The target is the bacterial sulfur reduction protein DsrE.

Target sequence: MNPQVLFIIEGDPRASAKPAEAVRIAAGVGTWKKTDISVYLRDAGVLALSEYADEFVDEDNYTRYFPIVGGFGRPIYVQKDAALLKEVGDSPLKFEEIDDAQLAVLCAQSKYVLRF

Starting minibinder: SMTKKEKLKKALKKEFGVSDKEFDKAYKKAKENEGKLTVDIDLDNPEDIAVLVILLFLLNSGESPEEIVKKLKAEIKKQ

Backbone model:
């Protein structure tokens, strides 16, 4: 059973390269097949799901790598009722909204929680 | 003969420029929180890269320190 690591992404993809870097690392490490990677998006980080990425810093990282994360056998998790979710459109990624109690369960299941 | 810890320190210095002081702080942080750790990661900060590498090394006990460091470096350099 592989250890589980949770990536939390909070940064605005329009303002910083940091969310794109996190997605790239999550995809890369997850393909090593020795660590089960989960991703949780909150605040402005929910925009990383957007079909409208033309204003994102390093936007090709999302098109190249986020689908790989989406293929790890778990949904991408997002902050329930995040205000900016209405801005993501018809995201090509399967995601699941979770509240803080569900996030706490996910954190408890994870060996490490990394915030980018 | 070097320990795995010493090999990891040497590889991180070589590949990411992590100083001995930065490594020692990162290693202590990772070991103190082994099992459950919420860690802020800034990939522009050598100490944070070291924390990330150390955590991944501790989780993937079958790989050498040099292999883990090089694999992560390759992932960070993708664009």
């Amino acid at each position: 059973m592989n250890p589980q690591v949770l990536f939390i992404i909070e940064g605005d993809p329009r303002a910083s390269a940091k969310p794109a870097e996190a997605v790239r690392i999550a995809a890369g490490v997850g393909t090593w097949k020795k660590t089960d990677i989960s991703v949780y998006l909150r605040d402005a980080g929910v925009l990383a799901l957007s079909e409208y990425a033309d204003e994102f810093v390093d936007e090709d990282n999302y098109t190249r790598y986020f689908p790989i994360v989406g293929g790890f056998g778990r949904p991408i998790y997002v902050q329930k009722d995040a205000a900016l979710l209405k801005e993501v459109g018809d995201s090509p990624l399967k995601f699941e909204e979770i509240d803080d109690a569900q996030l706490a369960v996910l954190c408890a299941q994870s060996k490490y929680v990394l915030r980018f | 003969s070097m320990t795995k810890k010493e090999k990891l320190k040497k590889a991180l210095k070589k590949e990411f420029g992590v100083s001995d002081k930065e490594f020692d702080k990162a290693y202590k942080k990772a070991k103190e929180n082994e099992g459950k750790l919420t860690v802020d990661i800034d990939l522009d900060n050598p100490e944070d890269i070291a924390v990330l590498v150390i955590l991944l090394f501790l989780l993937n006990s079958g790989e050498s320190p040099e292999e883990i460091v090089k694999k992560l470096k390759a992932e960070i350099k993708k664009q």

All structures and binding outcomes here are a model's predictions, not measurements.

Problem: Round 1 tries L59W in the binder's third helix, where Leu59 rests against the target's Pro3, Lys111 and Tyr112. Would it be worth keeping?

Solution: No, predicted binding declines sharply. Tryptophan keeps those partners and even hydrogen-bonds to Tyr112, so the contacts don't explain the drop. Its ring may simply be too bulky.

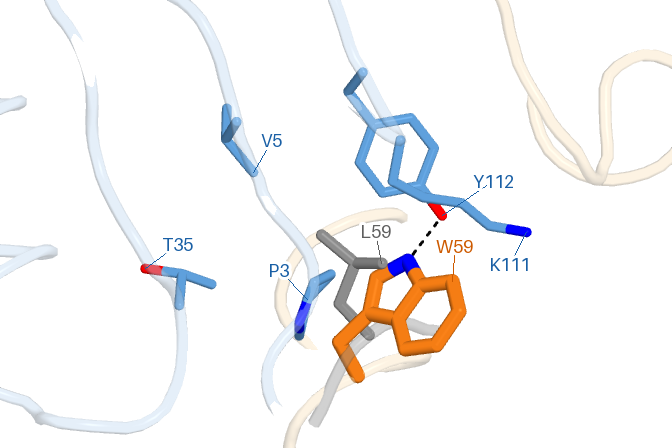
L59W near target Pro3, Lys111 and Tyr112, with the old side chain gray, the new one orange and target residues blue. Only one of the repeated predictions is pictured each time, with dashes for its possible hydrogen bonds; the text goes by what most predictions agree on, which may be fewer bonds.

Problem: Round 2 pairs N60Y with L72M. Binder Asn60, in a loop, touches target Lys34, while Leu72, in the fourth helix, meets target Ile25. True or false: the pair would impair recognition?

Solution: False, modelled recognition stays steady, and neither substitution is kept. Both new side chains retain their partners and reach target Trp32, but binder Leu56 loses it, perhaps cancelling any gain.

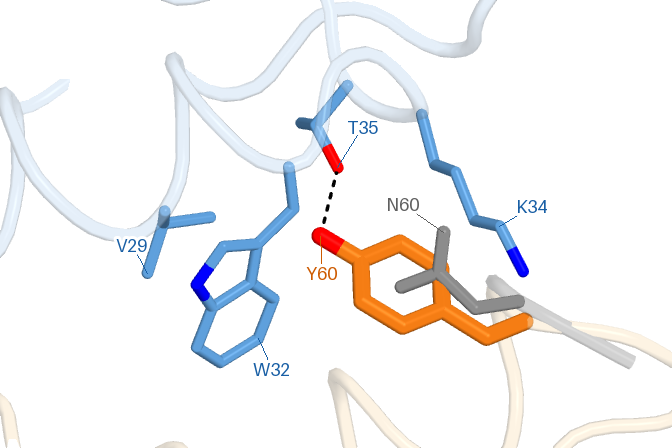
N60Y beside target Trp32, Lys34 and Thr35.

Problem: Round 3 makes K78N in the binder's tail, where Lys78 lies against target Arg24 and Tyr65 and shares a backbone hydrogen bond with that arginine. Is the variant tighter or looser than the incumbent, still the starting design?

Solution: Looser, the model predicts. Asparagine finds no lasting partner, and a new salt bridge from binder Glu75 to target Arg24 apparently cannot make up for lysine's reach.

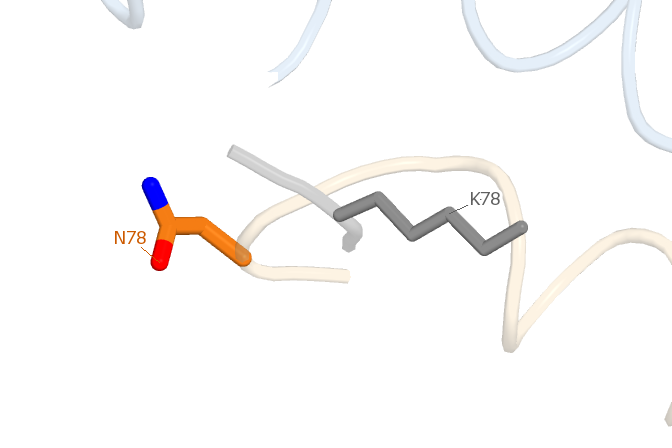
K78N, with the old binder laid onto the new pose and no target residue near enough to draw.

Problem: Round 4 tries L37M. Leu37, in a binder loop, leans on target Tyr112 and hydrogen-bonds, backbone to backbone, with target Val113. Is this one worth adopting?

Solution: No, computed binding declines. Methionine only grazes Val113, and the hydrogen bond and Tyr112 contact disappear, which probably loosens the loop's hold on this target strand.

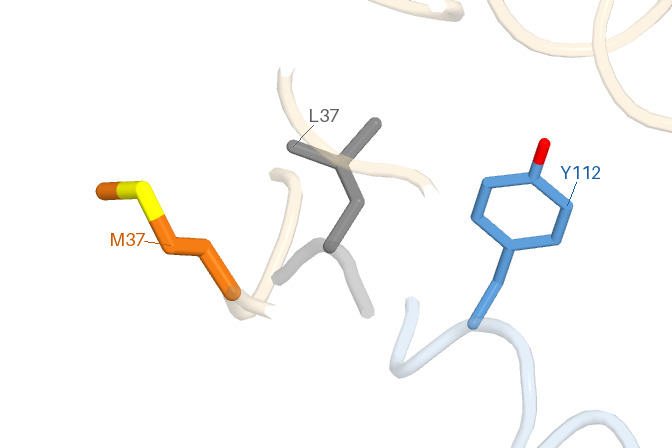
L37M beside target Tyr112.

Problem: Round 5 combines K71I and E75V in the binder's fourth helix. Lys71 touches target Trp32, while Glu75 hydrogen-bonds to that tryptophan and contacts target Arg24 and Gly28. Is it true that recognition would suffer?

Solution: True, it is predicted to suffer. Ile71 still meets Trp32, and Val75 lies against target Arg24 and Ile25. The lost hydrogen bond to Trp32 or valine's poor fit in helices may matter, but neither substitution can be singled out.

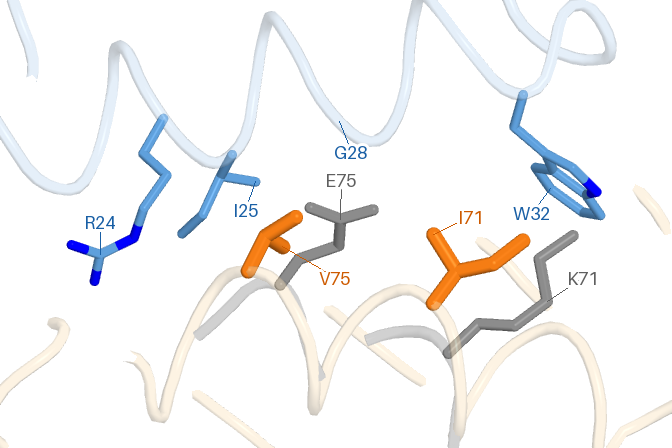
E75V and K71I near target Arg24, Ile25, Gly28 and Trp32.

Problem: Round 6 makes D40K, at a binder loop aspartate that forms a salt bridge with target Arg115. Tighter or looser than the incumbent?

Solution: Far looser, by prediction. Lysine still touches Arg115, but now positive faces positive, so attraction has presumably become repulsion.

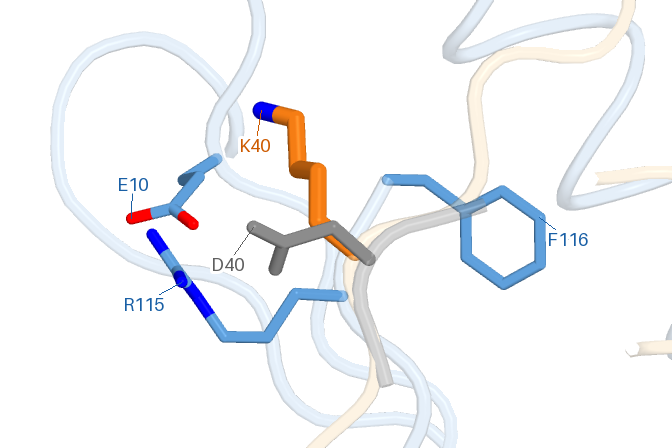
D40K with target Glu10, Arg115 and Phe116.

Problem: Round 7 tries L55V in the binder's third helix, where Leu55 sits against target Tyr112. Would this substitution earn its place?

Solution: Yes, predicted binding improves, and the variant becomes the incumbent. Valine still touches Tyr112, which now also meets binder Glu34 and hydrogen-bonds to the backbone of binder Ala30. A backbone bond forms between binder Gly35 and target Lys111, while the one between binder Leu37 and target Val113 goes. The shorter side chain may let the loop settle differently along the strand.

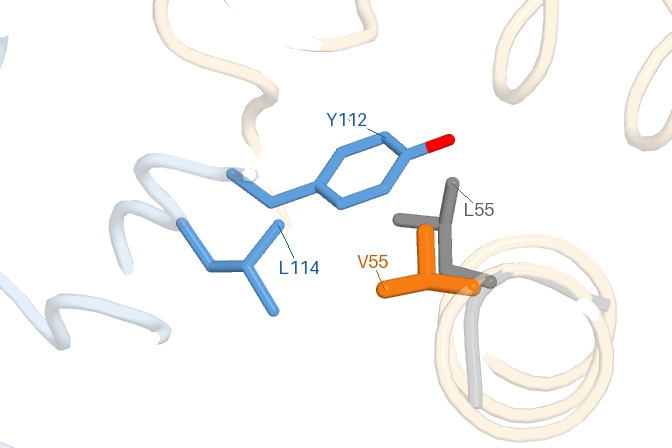
L55V beside target Tyr112 and Leu114.

Problem: Round 8 makes V39I in that binder loop. Val39 pairs its backbone with target Val113 and Arg115 and touches target Leu114. True or false: this would impair recognition?

Solution: False, modelled recognition improves, and V39I joins the incumbent. Isoleucine keeps those contacts and also reaches target Tyr112, suggesting that its extra carbon fills spare hydrophobic space.

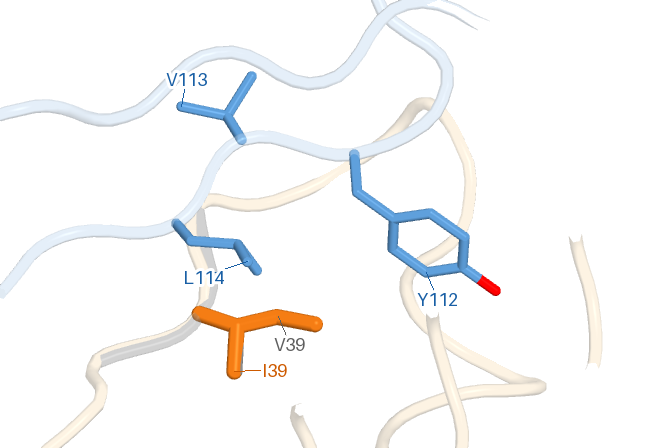
V39I against target Tyr112, Val113 and Leu114.

Problem: Round 9 combines L37E and T38V in the same loop. Leu37 now only brushes target Val113, while Thr38 lies against target Val113 and Arg115. Does the pair bind more tightly or more loosely than the incumbent?

Solution: More tightly, the model predicts, and both substitutions carry forward. The contacts are unchanged and offer no explanation. Valine may suit the nonpolar Val113 better, and glutamate may suit a position facing water, but their effects cannot be separated.

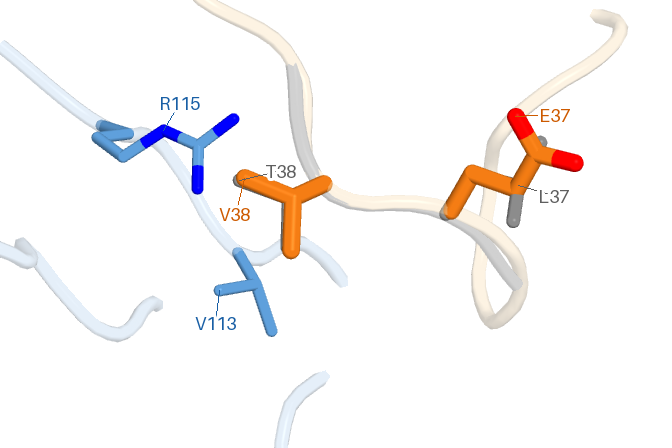
T38V and L37E beside target Val113 and Arg115.

Problem: Round 10 tries N60S. In the incumbent, loop residue Asn60 touches target Lys34 and hydrogen-bonds to target Thr35. Is serine worth keeping?

Solution: Not especially. Predicted binding barely changes, and the incumbent stands. Serine makes no persistent contact, while binder Leu59 picks up Thr35, so asparagine's interactions seem dispensable.

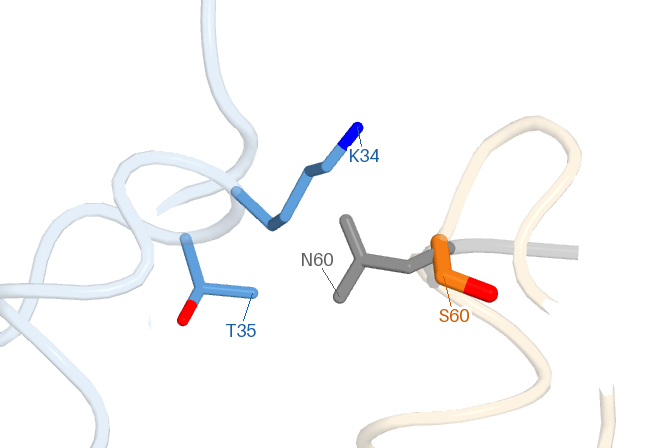
N60S near target Lys34 and Thr35.

Problem: Round 11 makes L56T in the binder's third helix, where Leu56 nestles against target Val29 and Trp32. Suppose we claim it impairs recognition. Does the claim hold?

Solution: It does, as computed recognition weakens. Threonine keeps Trp32 but loses Val29, and is probably too short and polar for this greasy patch.

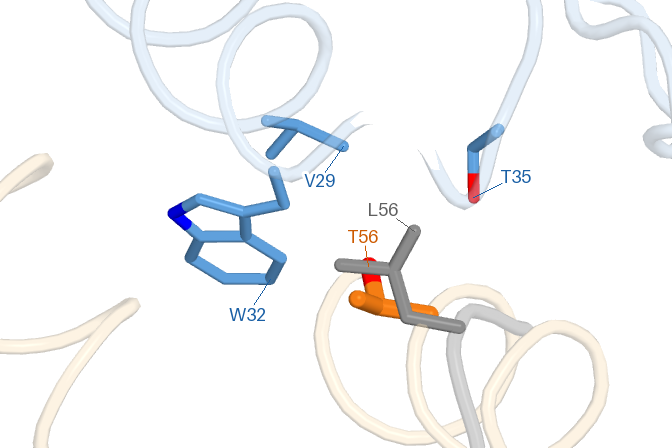
L56T with target Val29, Trp32 and Thr35.

Problem: Round 12 pairs L56G with K71I, in the binder's third and fourth helices. Both original residues touch target Trp32, and Leu56 also meets target Val29. Is the result tighter or looser than the incumbent?

Solution: It is expected to be much looser. Ile71 stays on Trp32, but Gly56 has no stable contact, and binder Asn60 and Leu72 lose their partners. Glycine plausibly leaves a cavity and weakens its helix, though K71I may share the blame.

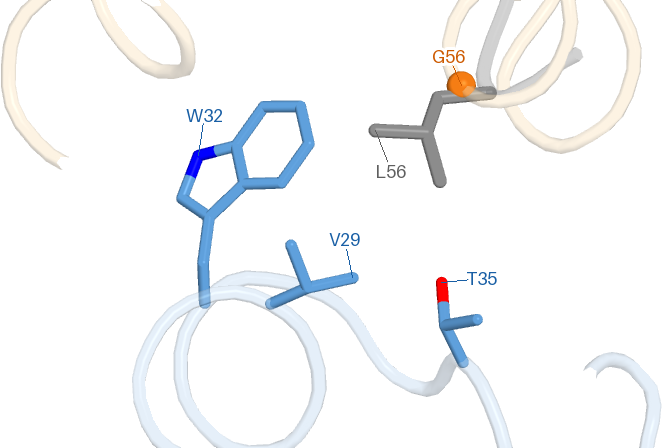
L56G near target Val29, Trp32 and Thr35.

Problem: Round 13 tries E75L in the binder's fourth helix. Glu75 currently rests on target Gly28 and Trp32 and makes a backbone hydrogen bond with target Arg24. Would adopting leucine help?

Solution: Not really. Modelled binding is about the same, so glutamate stays. Leucine keeps Arg24 and Gly28 and trades Trp32 for target Ile25, suggesting that a charge is not essential here.

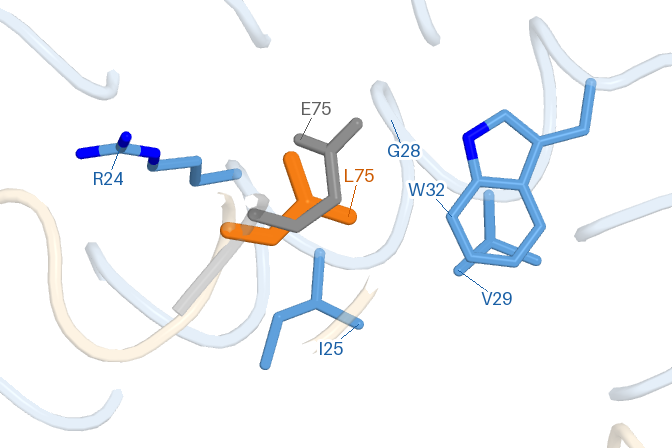
E75L among target Arg24, Ile25, Gly28 and Trp32.

Problem: Round 14 makes Q79K at the binder's C-terminus, where the incumbent's Gln79 has no consistent target partner. True or false: recognition would be impaired?

Solution: False, predicted recognition holds level, and the incumbent is unchanged. Lysine gains a backbone hydrogen bond with target Arg64, which may be worth little at a mobile chain end.

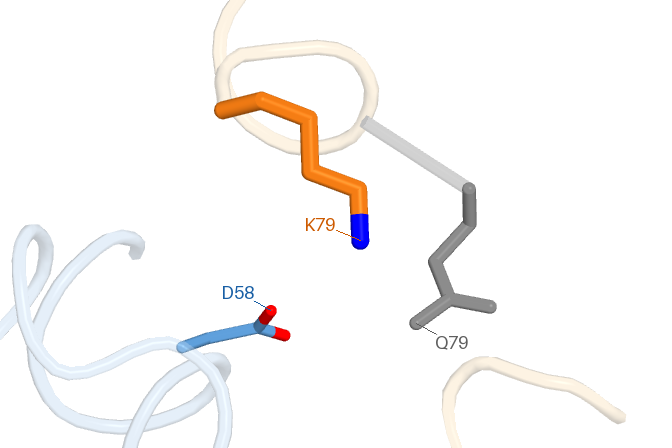
Q79K near target Asp58, with the old binder laid onto the new pose.

Problem: Round 15 combines L59F and N60W where the binder's third helix ends. Leu59 touches target Pro3, Lys111 and Tyr112, and Asn60 contacts target Lys34 and Thr35. Against the incumbent, is this a tighter or a looser binder?

Solution: Far looser, according to the model. Both rings keep the old partners, and Trp60 reaches target Trp32 as binder Leu56 loses it. Crowding at position 59 would fit round 1, although this pair does not isolate the cause.

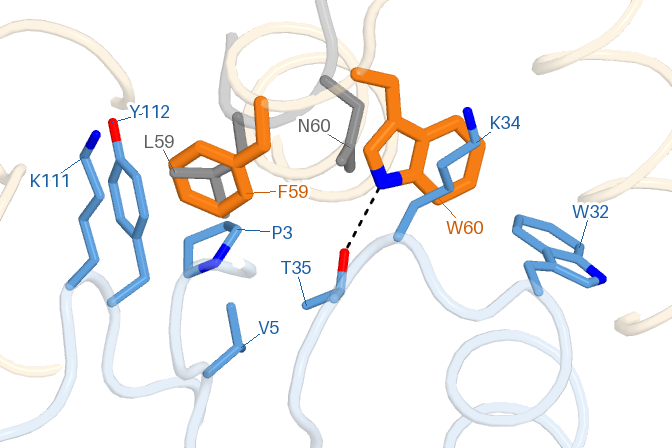
L59F and N60W with target Pro3, Trp32, Lys34, Thr35, Lys111 and Tyr112.

Problem: Round 16 tries E34A with L59A. The binder's loop residue Glu34 touches target Tyr112, as does its helical Leu59, which also meets target Pro3 and Lys111. Are the alanines worth keeping?

Solution: No, predicted binding declines. Both still touch Tyr112, but Ala59 loses Pro3 and Lys111, and binder Ala30 and Ile39 let go of the tyrosine. An underfilled site at position 59 seems likely, though E34A could contribute.

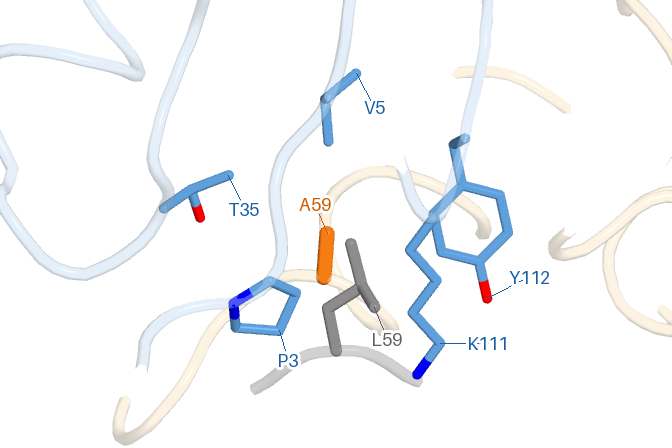
L59A near target Pro3, Lys111 and Tyr112.

The best design is the incumbent from round 9, carrying L37E, T38V, V39I and L55V. It is predicted to bind far better than the start, with a confidently modelled interface.

Final sequence: SMTKKEKLKKALKKEFGVSDKEFDKAYKKAKENEGKEVIDIDLDNPEDIAVLVIVLFLLNSGESPEEIVKKLKAEIKKQ

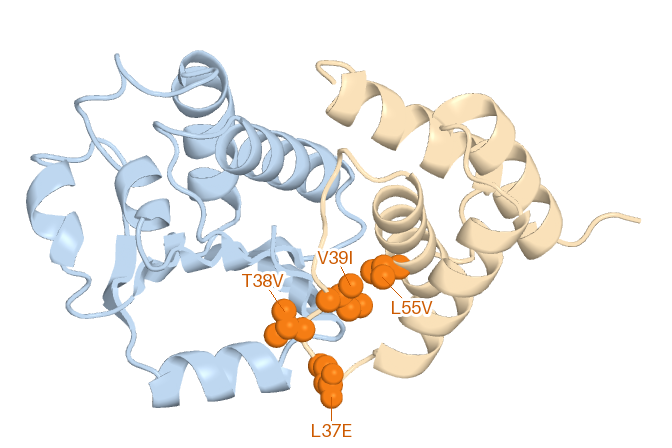
The final complex, with the target pale blue, the binder pale orange and side chains that differ from the start as orange spheres.

So what does DsrE want from a binder? The predictions favor a loop that pairs its backbone with the target from Lys111 to Arg115, using binder Gly35, Ile39 and Ile41. They favor branched hydrophobic side chains along that stretch, notably Ile39 and a compact Val55 beside target Tyr112, while Val38 is supported only together with Glu37. Acidic residues complement the nearby charges: binder Asp40 faces target Arg115, and Asp42 and Asp44, both untested, face target Lys18.

Elsewhere, the predictions prefer leucine at binder position 56, against target Val29 and Trp32, and at 59, against target Pro3, Lys111 and Tyr112, with a long lysine at 78 reaching target Arg24. Binder positions 60 and 79 look more forgiving. The changes to avoid are a positive charge at 40, a small or polar residue at 56, and aromatic bulk or, probably, a side chain as small as alanine at 59.